The target is a secretion system C-terminal sorting domain-containing protein from an unclassified member of the Bacteroidota, and the chain studied here may be only one domain of it. Domains of this family generally mark proteins for export through the type IX secretion system. The binder is an antibody Fv, a heavy-chain variable domain paired with a light-chain variable domain, and residues are numbered sequentially along each chain shown. The structures are computed, and the effect of every substitution is inferred from how a structure prediction model scores the interface; nothing here is measured in the laboratory.

Target sequence: MIVHPNPASSMLFVKLPGGLNALEIRITDIMGKHIQTISPQAAFSELSFPIQLENGLYFIEALNKTSILARQKIMIVK

Starting antibody: VH: EVKLVESGGGLVQPGGSLSLSCAASGFILGDYIMTWVRQPPGKALEWLALIATEYEEDTTEYSASVKGRFTISRDNSQSILYLQMNALRAEDSATYYCTRLRQGIGAMDYWGQGTTLTVSS VL: DIQMTQSPASLSVSVGETVTITCRATKNIGNDLAWYQQKQGRSPQLLVYAASILEDGVPSRFSGSGSGTQFSLRINSLQSEDFGNYYCQHTDKVPLTFGGGTKLEIK

Predicted structure:
Amino acid sequence: MIVHPNPASSMLFVKLPGGLNALEIRITDIMGKHIQTISPQAAFSELSFPIQLENGLYFIEALNKTSILARQKIMIVK
Amino acid sequence: EVKLVESGGGLVQPGGSLSLSCAASGFILGDYIMTWVRQPPGKALEWLALIATEYEEDTTEYSASVKGRFTISRDNSQSILYLQMNALRAEDSATYYCTRLRQGIGAMDYWGQGTTLTVSS
Amino acid sequence: DIQMTQSPASLSVSVGETVTITCRATKNIGNDLAWYQQKQGRSPQLLVYAASILEDGVPSRFSGSGSGTQFSLRINSLQSEDFGNYYCQHTDKVPLTFGGGTKLEIK
């Protein structure tokens, strides 16, 4: 999984490797709090969405029904 | 039973260095977010540093008061948390606690007994 | 950074009284607040998390309340083992700042 830009400010772009089928994208903070969840209506190779996050470190997780398929650390710098 | 035991405190001169250890038992250390908190004699608690789970790449964060001087780390296979302290100052004199942070909530549900650092000439 | 203002700094009270300690945050933190008790010579222990949820094993005479920027810890029918220091802490985001503490003393 590739998440860009990193650092990010207002938008995130999430690219999944071929063969992964994510049902949602979840953003958590460093303490594991769920900050934002995106549930795309269809399978995607690349997804973009706006963010309004404070400066700091976050984790972007791609999930199916039962497991985390991929995780990437991002930095928010506004 | 969850248990945290700090060690390595002592007397250090200003500008010196010291490494604290925290032996963790009763849980898998790498599955949990861990912190260090200090308390100067007769004063309030101050959070110093955090290390996230191994699934969060053991990512660290520091308070402004210690960033650049202190390093939190751990050996998940030996179940030991560390705090490396460099460039010590008199204001670093305190009892130091390791804590376990409850993921998703942020409260510190387990604390060790503490180890005391004194920085004086 | 979010600062926590805790009051009063100290209280002198008798066994059997009801005590209220307050904590104010400089920003809205929802329910992301914890309370700790520290008896003299001991490490802190978690009393309350998520502003109002008692940690397991904490007596029901303790209760937490509040949301947003203002929070309270109440101790009904104070017992001799309740004397010591009390700290609030926000759990919203790093840095995880504590209140200045409240020393609860026997009158």

The site combines strand residues (Thr28, Leu57, Phe59, Glu61, Arg71 and Lys73) with loop residues (Asp29, Ile30, Met31, Gly32, Lys33 and Glu54). Its chemistry is mixed. Ile30, Met31 and Phe59 offer nonpolar surface, Lys33, Arg71 and Lys73 carry positive charge, and Glu54 and Glu61 carry negative charge. In the starting model, heavy-chain Ile33 and Leu101 and light-chain Leu96 rest against target Met31, while heavy-chain Leu50 and Thr59 cover target Ile30. Heavy-chain Glu56 lies against target Phe59. Light-chain Asp32 forms a salt bridge, an attraction between opposite charges, with target Lys33, and light-chain Lys93 forms another with target Glu54. Each variant below is compared with the baseline, the best design so far.

The first variant changes light-chain Asp92 to Lys, in CDR-L3, and is superior by the score to the starting antibody. Asp92 hydrogen-bonds to target Lys33 through its backbone; Lys92 gives up that bond and only grazes target Asp29, Met31 and Lys33. The backbone of heavy-chain Ile105 now bonds to Lys33 instead. These contacts do not explain the gain, since a lysine beside Lys33 brings like charges together. Lys92 joins the baseline.

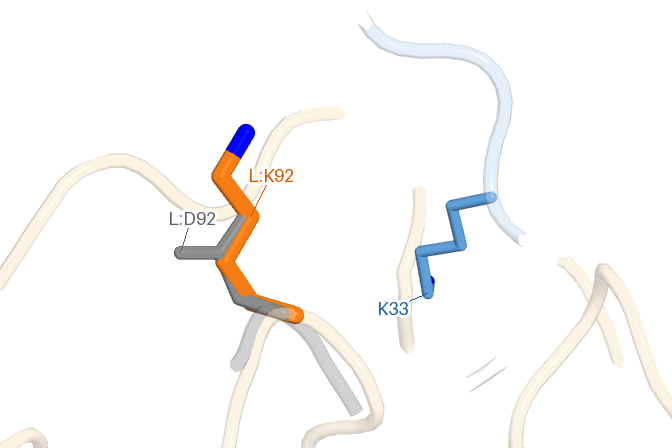
Light-chain Asp92 to Lys beside target Lys33, with the old side chain in gray, the new one in orange and the target residue in blue. These views use one predicted model apiece and draw its polar contacts as dashes; the text counts only contacts that most of the models share.

Light-chain Leu96 to Arg, also in CDR-L3, makes predicted binding far weaker. In the baseline, Leu96 rests against target Met31, one nonpolar side chain on another. With Arg96 the model no longer settles on a trustworthy placement of the antibody, so there are no new contacts to interpret. The likely reason is that a bulkier, charged side chain suits this nonpolar contact poorly. Leu96 stays.

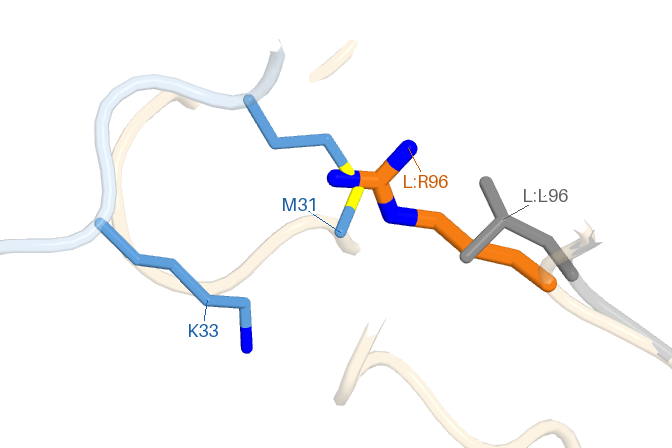
Light-chain Leu96 to Arg, laid onto the baseline's pose, near target Met31 and Lys33.

Two substitutions come together in the next variant, heavy-chain Tyr55 to Ala in CDR-H2 and light-chain Val94 to Leu in CDR-L3, and the pair is predicted to bind more tightly than the baseline. Residue 55 hydrogen-bonds to target Arg71 through its backbone, and Ala55 keeps that bond without the tyrosine ring. Val94 makes only slight contact with target Met31, whereas Leu94 covers both Ile30 and Met31. Heavy-chain Ala52 also gains contact with Ile30, while heavy-chain Glu61 loses its own. The larger nonpolar side chain at 94 may contribute, but the two effects cannot be separated. Both substitutions enter the baseline.

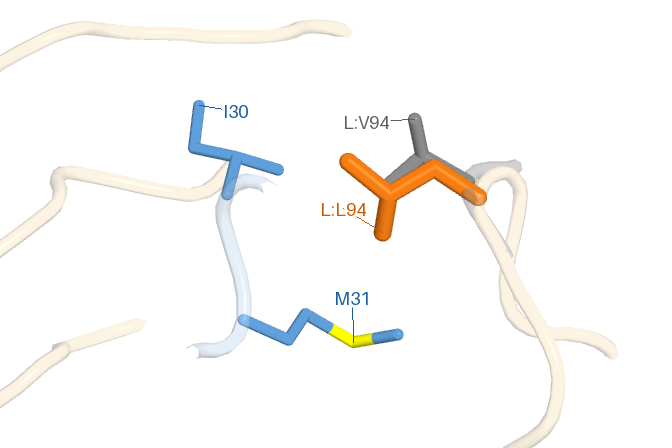
Light-chain Val94 to Leu near target Ile30 and Met31.

Light-chain Asp32 to Gln, in CDR-L1, lowers predicted affinity. Asp32 pairs its negative charge with the positive charge of target Lys33; Gln32 still reaches Lys33, but with a hydrogen bond alone. Around it, the backbone of light-chain Lys92 gains a bond to Lys33 and that of heavy-chain Ile105 loses one. The probable cost is the lost charge pairing, as glutamine is polar but neutral. Asp32 is retained.

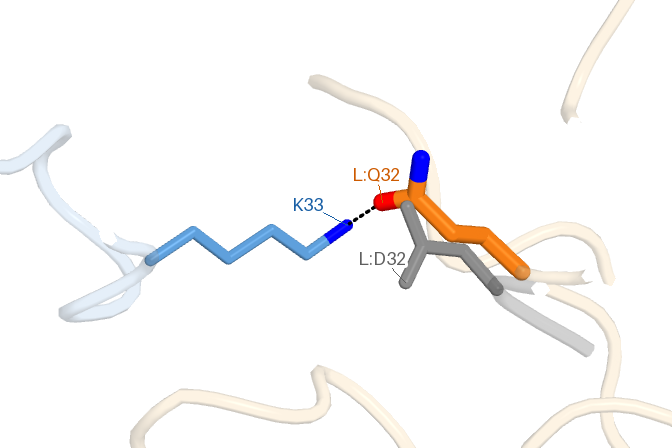
Light-chain Asp32 to Gln beside target Lys33.

Heavy-chain Gly106 to Leu, in CDR-H3, is inferior by the score, and by a wide margin. Gly106 lies at the edge of the contact with target Met31 and has no side chain to offer. Once leucine replaces it, the model finds no dependable binding arrangement. A plausible inference is that the loop has little room for added bulk here, although without a reliable pose this cannot be checked. The baseline keeps Gly106.

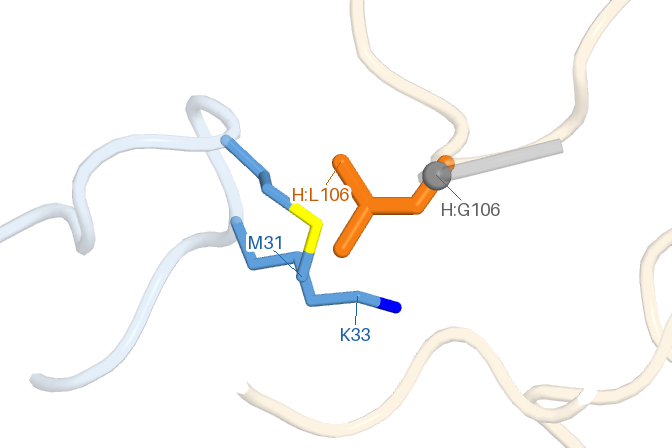
Heavy-chain Gly106 to Leu, laid onto the baseline's pose, near target Met31 and Lys33.

Light-chain Leu96 to Phe returns to a position already seen, and predicted affinity decreases sharply. Phenylalanine is nonpolar, as leucine is, yet the contact with target Met31 is again replaced by an arrangement the model cannot place with confidence. Charge therefore cannot be the whole explanation for the earlier arginine result. Both replacements are larger than leucine, which suggests that size matters at this position. Leu96 remains in place.

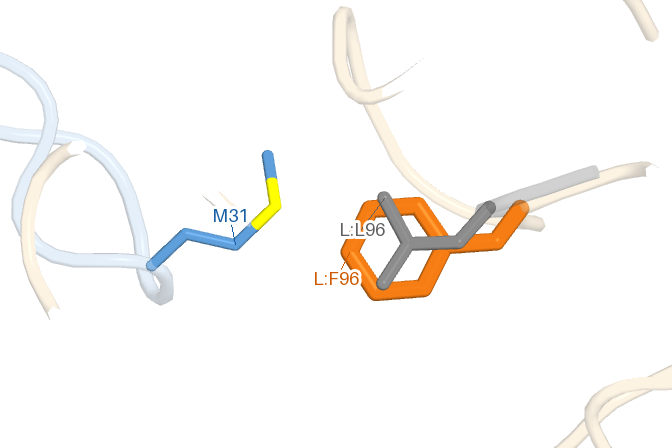
Light-chain Leu96 to Phe near target Met31.

Light-chain Leu94 to Pro is predicted to bind more weakly than the baseline. Pro94 still covers target Ile30 and Met31, so the direct contact survives. The losses lie around it: the backbones of heavy-chain Ile105 and light-chain Thr91 no longer hydrogen-bond to target Lys33, and heavy-chain Ala52 no longer touches Ile30. Proline's rigid ring may disturb the loop, which would fit the loss at neighboring Thr91. Leu94 is kept.

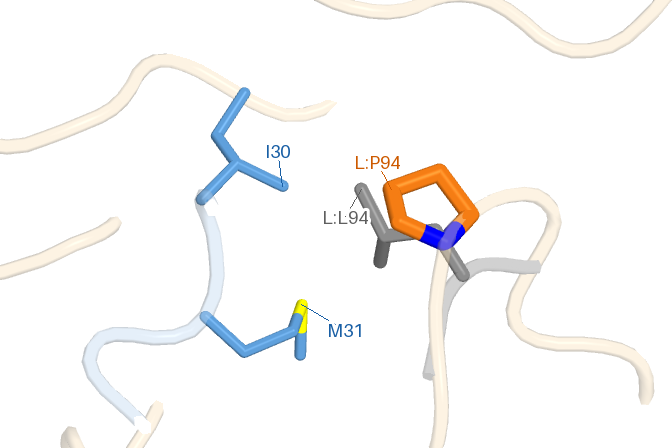
Light-chain Leu94 to Pro near target Ile30 and Met31.

Light-chain Thr91 to Tyr, in CDR-L3, leaves predicted binding much weaker. Thr91 hydrogen-bonds to target Lys33 through its backbone, and Tyr91 exchanges this for a faint contact with target Met31. The damage spreads into the heavy chain, where Thr59 loses its hydrogen bond to Lys73, Leu101 its contact with Met31, and Gly104 its backbone-to-backbone bond with Met31. Light-chain Lys92 also ends up close to Lys33, like charge facing like charge. The much larger tyrosine probably forces the antibody to sit differently. Thr91 stays in the baseline.

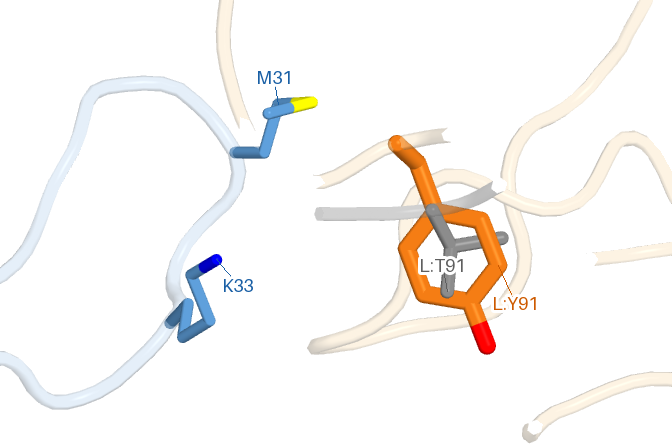
Light-chain Thr91 to Tyr near target Met31 and Lys33.

Heavy-chain Glu56 to Tyr, in CDR-H2, increases predicted affinity. Glu56 touches target Phe59 and little else. Tyr56 lies against Ile30, Gly32, Phe59 and Arg71, and hydrogen-bonds to Thr28 and Glu61. Nearby, heavy-chain Leu50 gains Met31, Glu57 gains Phe59 and Glu61 regains Ile30, while Ala52 loses Ile30. A large aromatic side chain that also carries a polar group seems well matched to this mixed surface. Tyr56 is carried forward.

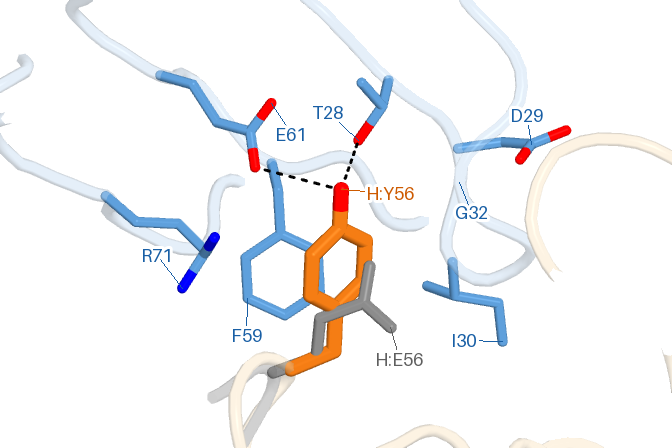
Heavy-chain Glu56 to Tyr among target Thr28, Asp29, Ile30, Gly32, Phe59, Glu61 and Arg71.

Heavy-chain Glu54 to Lys, also in CDR-H2, leaves predicted affinity about the same. Neither side chain makes a lasting contact with the target, so even a full reversal of charge has little to act on. The baseline is unchanged and retains Glu54.

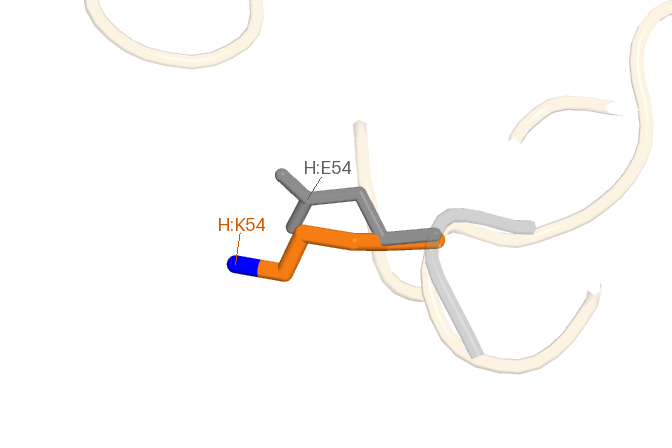
Heavy-chain Glu54 to Lys, with no target residue close enough to be drawn.

Heavy-chain Ile105 to Lys, in CDR-H3, is level with the baseline by the score. Ile105 uses its backbone to hydrogen-bond to target Lys33; Lys105 merely brushes Lys33, but the backbone of neighboring Gly104 takes up a bond to the same residue. This exchange may explain why little changes overall. Ile105 is kept.

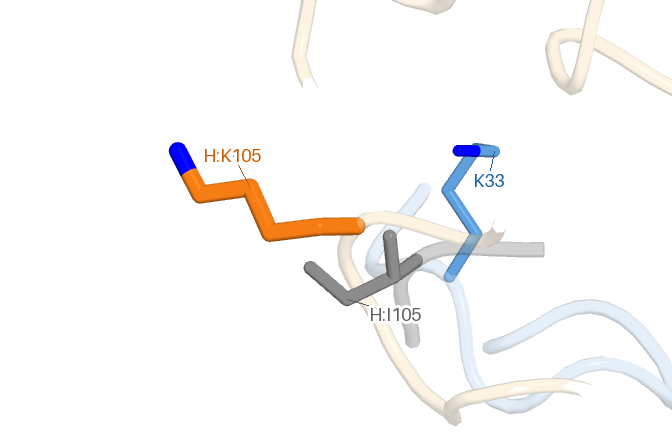
Heavy-chain Ile105 to Lys beside target Lys33.

Light-chain Lys92 to Asp restores the starting residue within the improved baseline, and predicted binding is neither clearly stronger nor clearly weaker. Asp92 forms both a salt bridge and a backbone hydrogen bond with target Lys33, but the backbones of heavy-chain Ile105 and light-chain Thr91 lose theirs to the same lysine. Gains and losses may roughly cancel. The advantage of lysine in the first variant thus appears to depend on the rest of the interface. Lys92 remains.

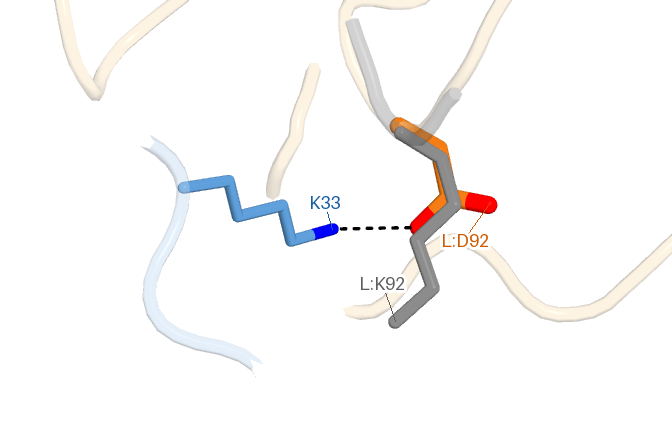
Light-chain Lys92 to Asp beside target Lys33.

Light-chain Leu94 to Ile is predicted to bind about as tightly as the baseline. Ile94 covers target Ile30 and Met31 just as Leu94 does, though heavy-chain Thr59 loses its contact with Ile30. The two side chains are similar in size and equally nonpolar, which probably accounts for the tie. The baseline retains Leu94.

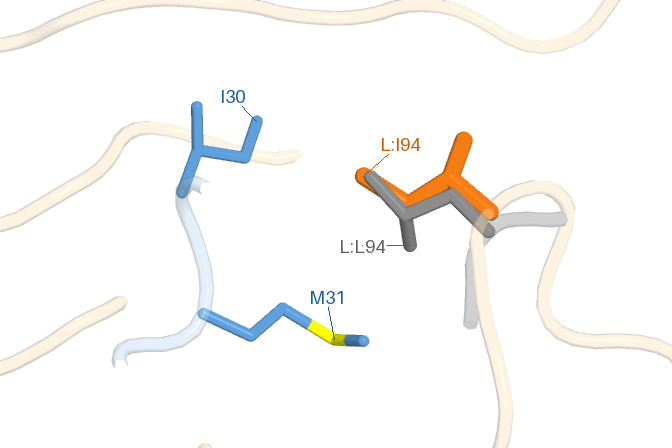
Light-chain Leu94 to Ile near target Ile30 and Met31.

Heavy-chain Tyr56 to Asp is inferior by the score. Asp56 keeps contact with target Phe59 and gains a salt bridge with Arg71, but it gives up the hydrogen bonds to Thr28 and Glu61 and the contacts with Ile30 and Gly32. Leu50 also loses Met31, Glu57 loses Phe59 and Thr59 loses its hydrogen bond to Lys73, all three on the heavy chain. One favorable charge pair apparently does not repay the loss of the larger aromatic surface. Tyr56 stays.

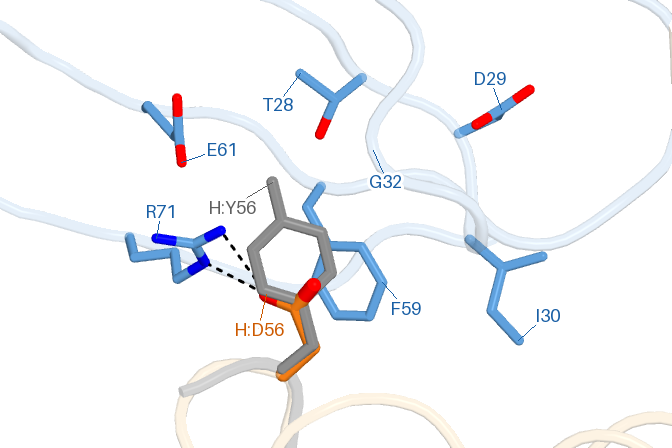
Heavy-chain Tyr56 to Asp among target Thr28, Asp29, Ile30, Gly32, Phe59, Glu61 and Arg71.

Light-chain Lys92 to Asn brings no real change in predicted affinity. Asn92 skims target Asp29, Met31 and Lys33 much as Lys92 does, and the only loss is the backbone bond from heavy-chain Ile105 to Lys33. With such slight contact on either side of the substitution, the charge at 92 seems to matter little in this setting. Lys92 is kept.

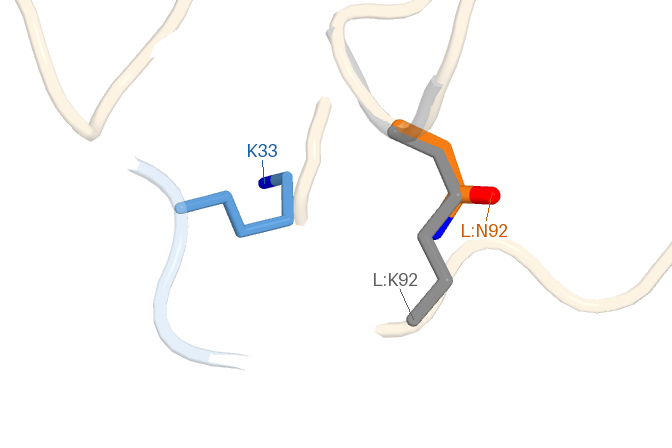
Light-chain Lys92 to Asn beside target Lys33.

A further variant pairs heavy-chain Glu54 to Lys with light-chain Lys92 to Tyr, and its predicted binding is on a par with the baseline. Lys54 again finds no lasting partner on the target. Tyr92 hydrogen-bonds to target Lys33 through its backbone, while the backbones of heavy-chain Ile105 and light-chain Thr91 lose their bonds to that residue. This trade may leave the total near where it began, though the pairing hides any small opposing effects. Neither substitution is adopted.

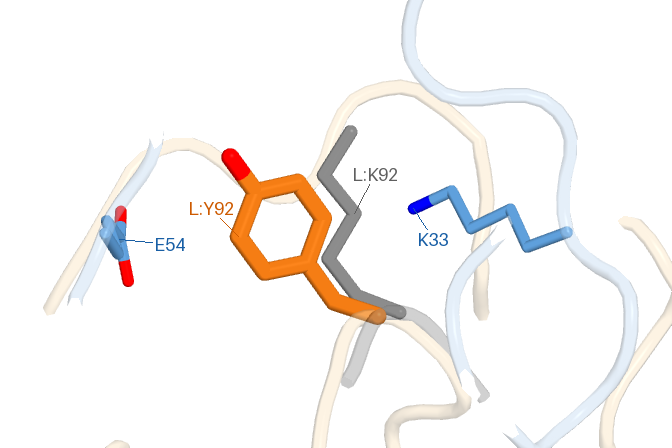
Light-chain Lys92 to Tyr near target Lys33 and Glu54.

Heavy-chain Leu50 to Tyr in CDR-H2 and heavy-chain Gly104 to Gln in CDR-H3 are made together, and predicted affinity falls steeply. Tyr50 still covers target Ile30 and Met31, and its side chain adds a hydrogen bond to the backbone of Ile30. Gln104, by contrast, loses the backbone-to-backbone bond that Gly104 makes with Met31 and finds no steady contact of its own. The side chain of heavy-chain Gln103 does bond to the backbone of Met31, but Thr59 loses Lys73, Leu101 loses Met31 and Ile105 loses Lys33. The contacts cast more suspicion on position 104 than on position 50, but only separate variants could settle it. Both original residues stay.

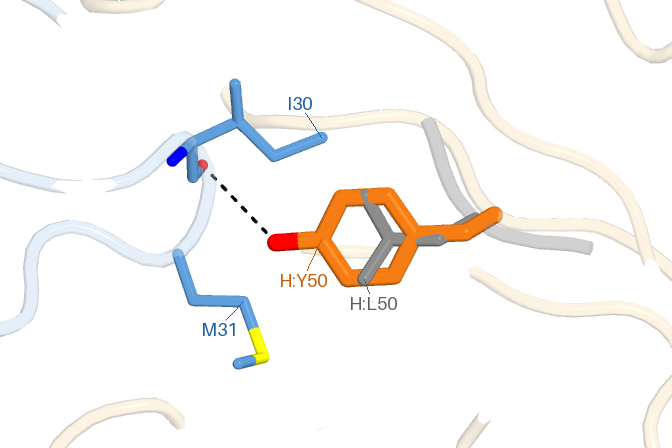
Heavy-chain Leu50 to Tyr near target Ile30 and Met31.

The best design overall is therefore the baseline established by heavy-chain Glu56 to Tyr. It differs from the starting antibody at four positions, heavy-chain Ala55 and Tyr56 and light-chain Lys92 and Leu94, and it is far superior to that antibody by the score. The model is confident of its interface, but whether it binds in reality remains unknown.

Best design: VH: EVKLVESGGGLVQPGGSLSLSCAASGFILGDYIMTWVRQPPGKALEWLALIATEAYEDTTEYSASVKGRFTISRDNSQSILYLQMNALRAEDSATYYCTRLRQGIGAMDYWGQGTTLTVSS VL: DIQMTQSPASLSVSVGETVTITCRATKNIGNDLAWYQQKQGRSPQLLVYAASILEDGVPSRFSGSGSGTQFSLRINSLQSEDFGNYYCQHTKKLPLTFGGGTKLEIK

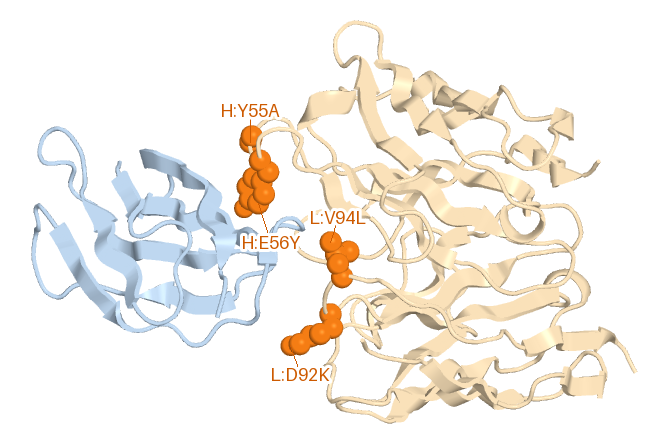
The whole complex, with the target in pale blue, the binder in pale orange and the side chains that differ from the starting antibody as orange spheres.

Taken together, the predictions favor a binder that covers target Ile30 and Met31 with nonpolar side chains of the right size. Light-chain position 96 calls for leucine, since the larger arginine and phenylalanine both fail badly. Position 94 accepts leucine or isoleucine but not proline; the step from valine to leucine looks helpful, though it is tested only alongside heavy-chain Tyr55 to Ala. Heavy-chain position 56 favors tyrosine, which spans the mixed surface from Thr28 to Arg71 better than either acidic residue tried there. Target Lys33 asks for a negative charge at light-chain position 32, where neutral glutamine is weaker, and for a small residue at position 91, where threonine is far better than tyrosine.

The CDR-H3 glycines deserve caution. Leucine at 106 is strongly disfavored, and glutamine at 104 is suspect, although it is tried only together with Tyr50. Other positions are more forgiving: heavy-chain 54 makes no lasting contact, heavy-chain 105 tolerates lysine, and light-chain 92 accepts several residues in the improved baseline. Heavy-chain Ile33, Leu101 and Thr59 and light-chain Lys93 also contribute contacts, but no substitution tests them, so their importance is only inferred. What the predictions most clearly advise against is added bulk at the tight positions, light-chain 91 and 96 and heavy-chain 106, and the exchange of broad contact at heavy-chain 56 for a single charge pair.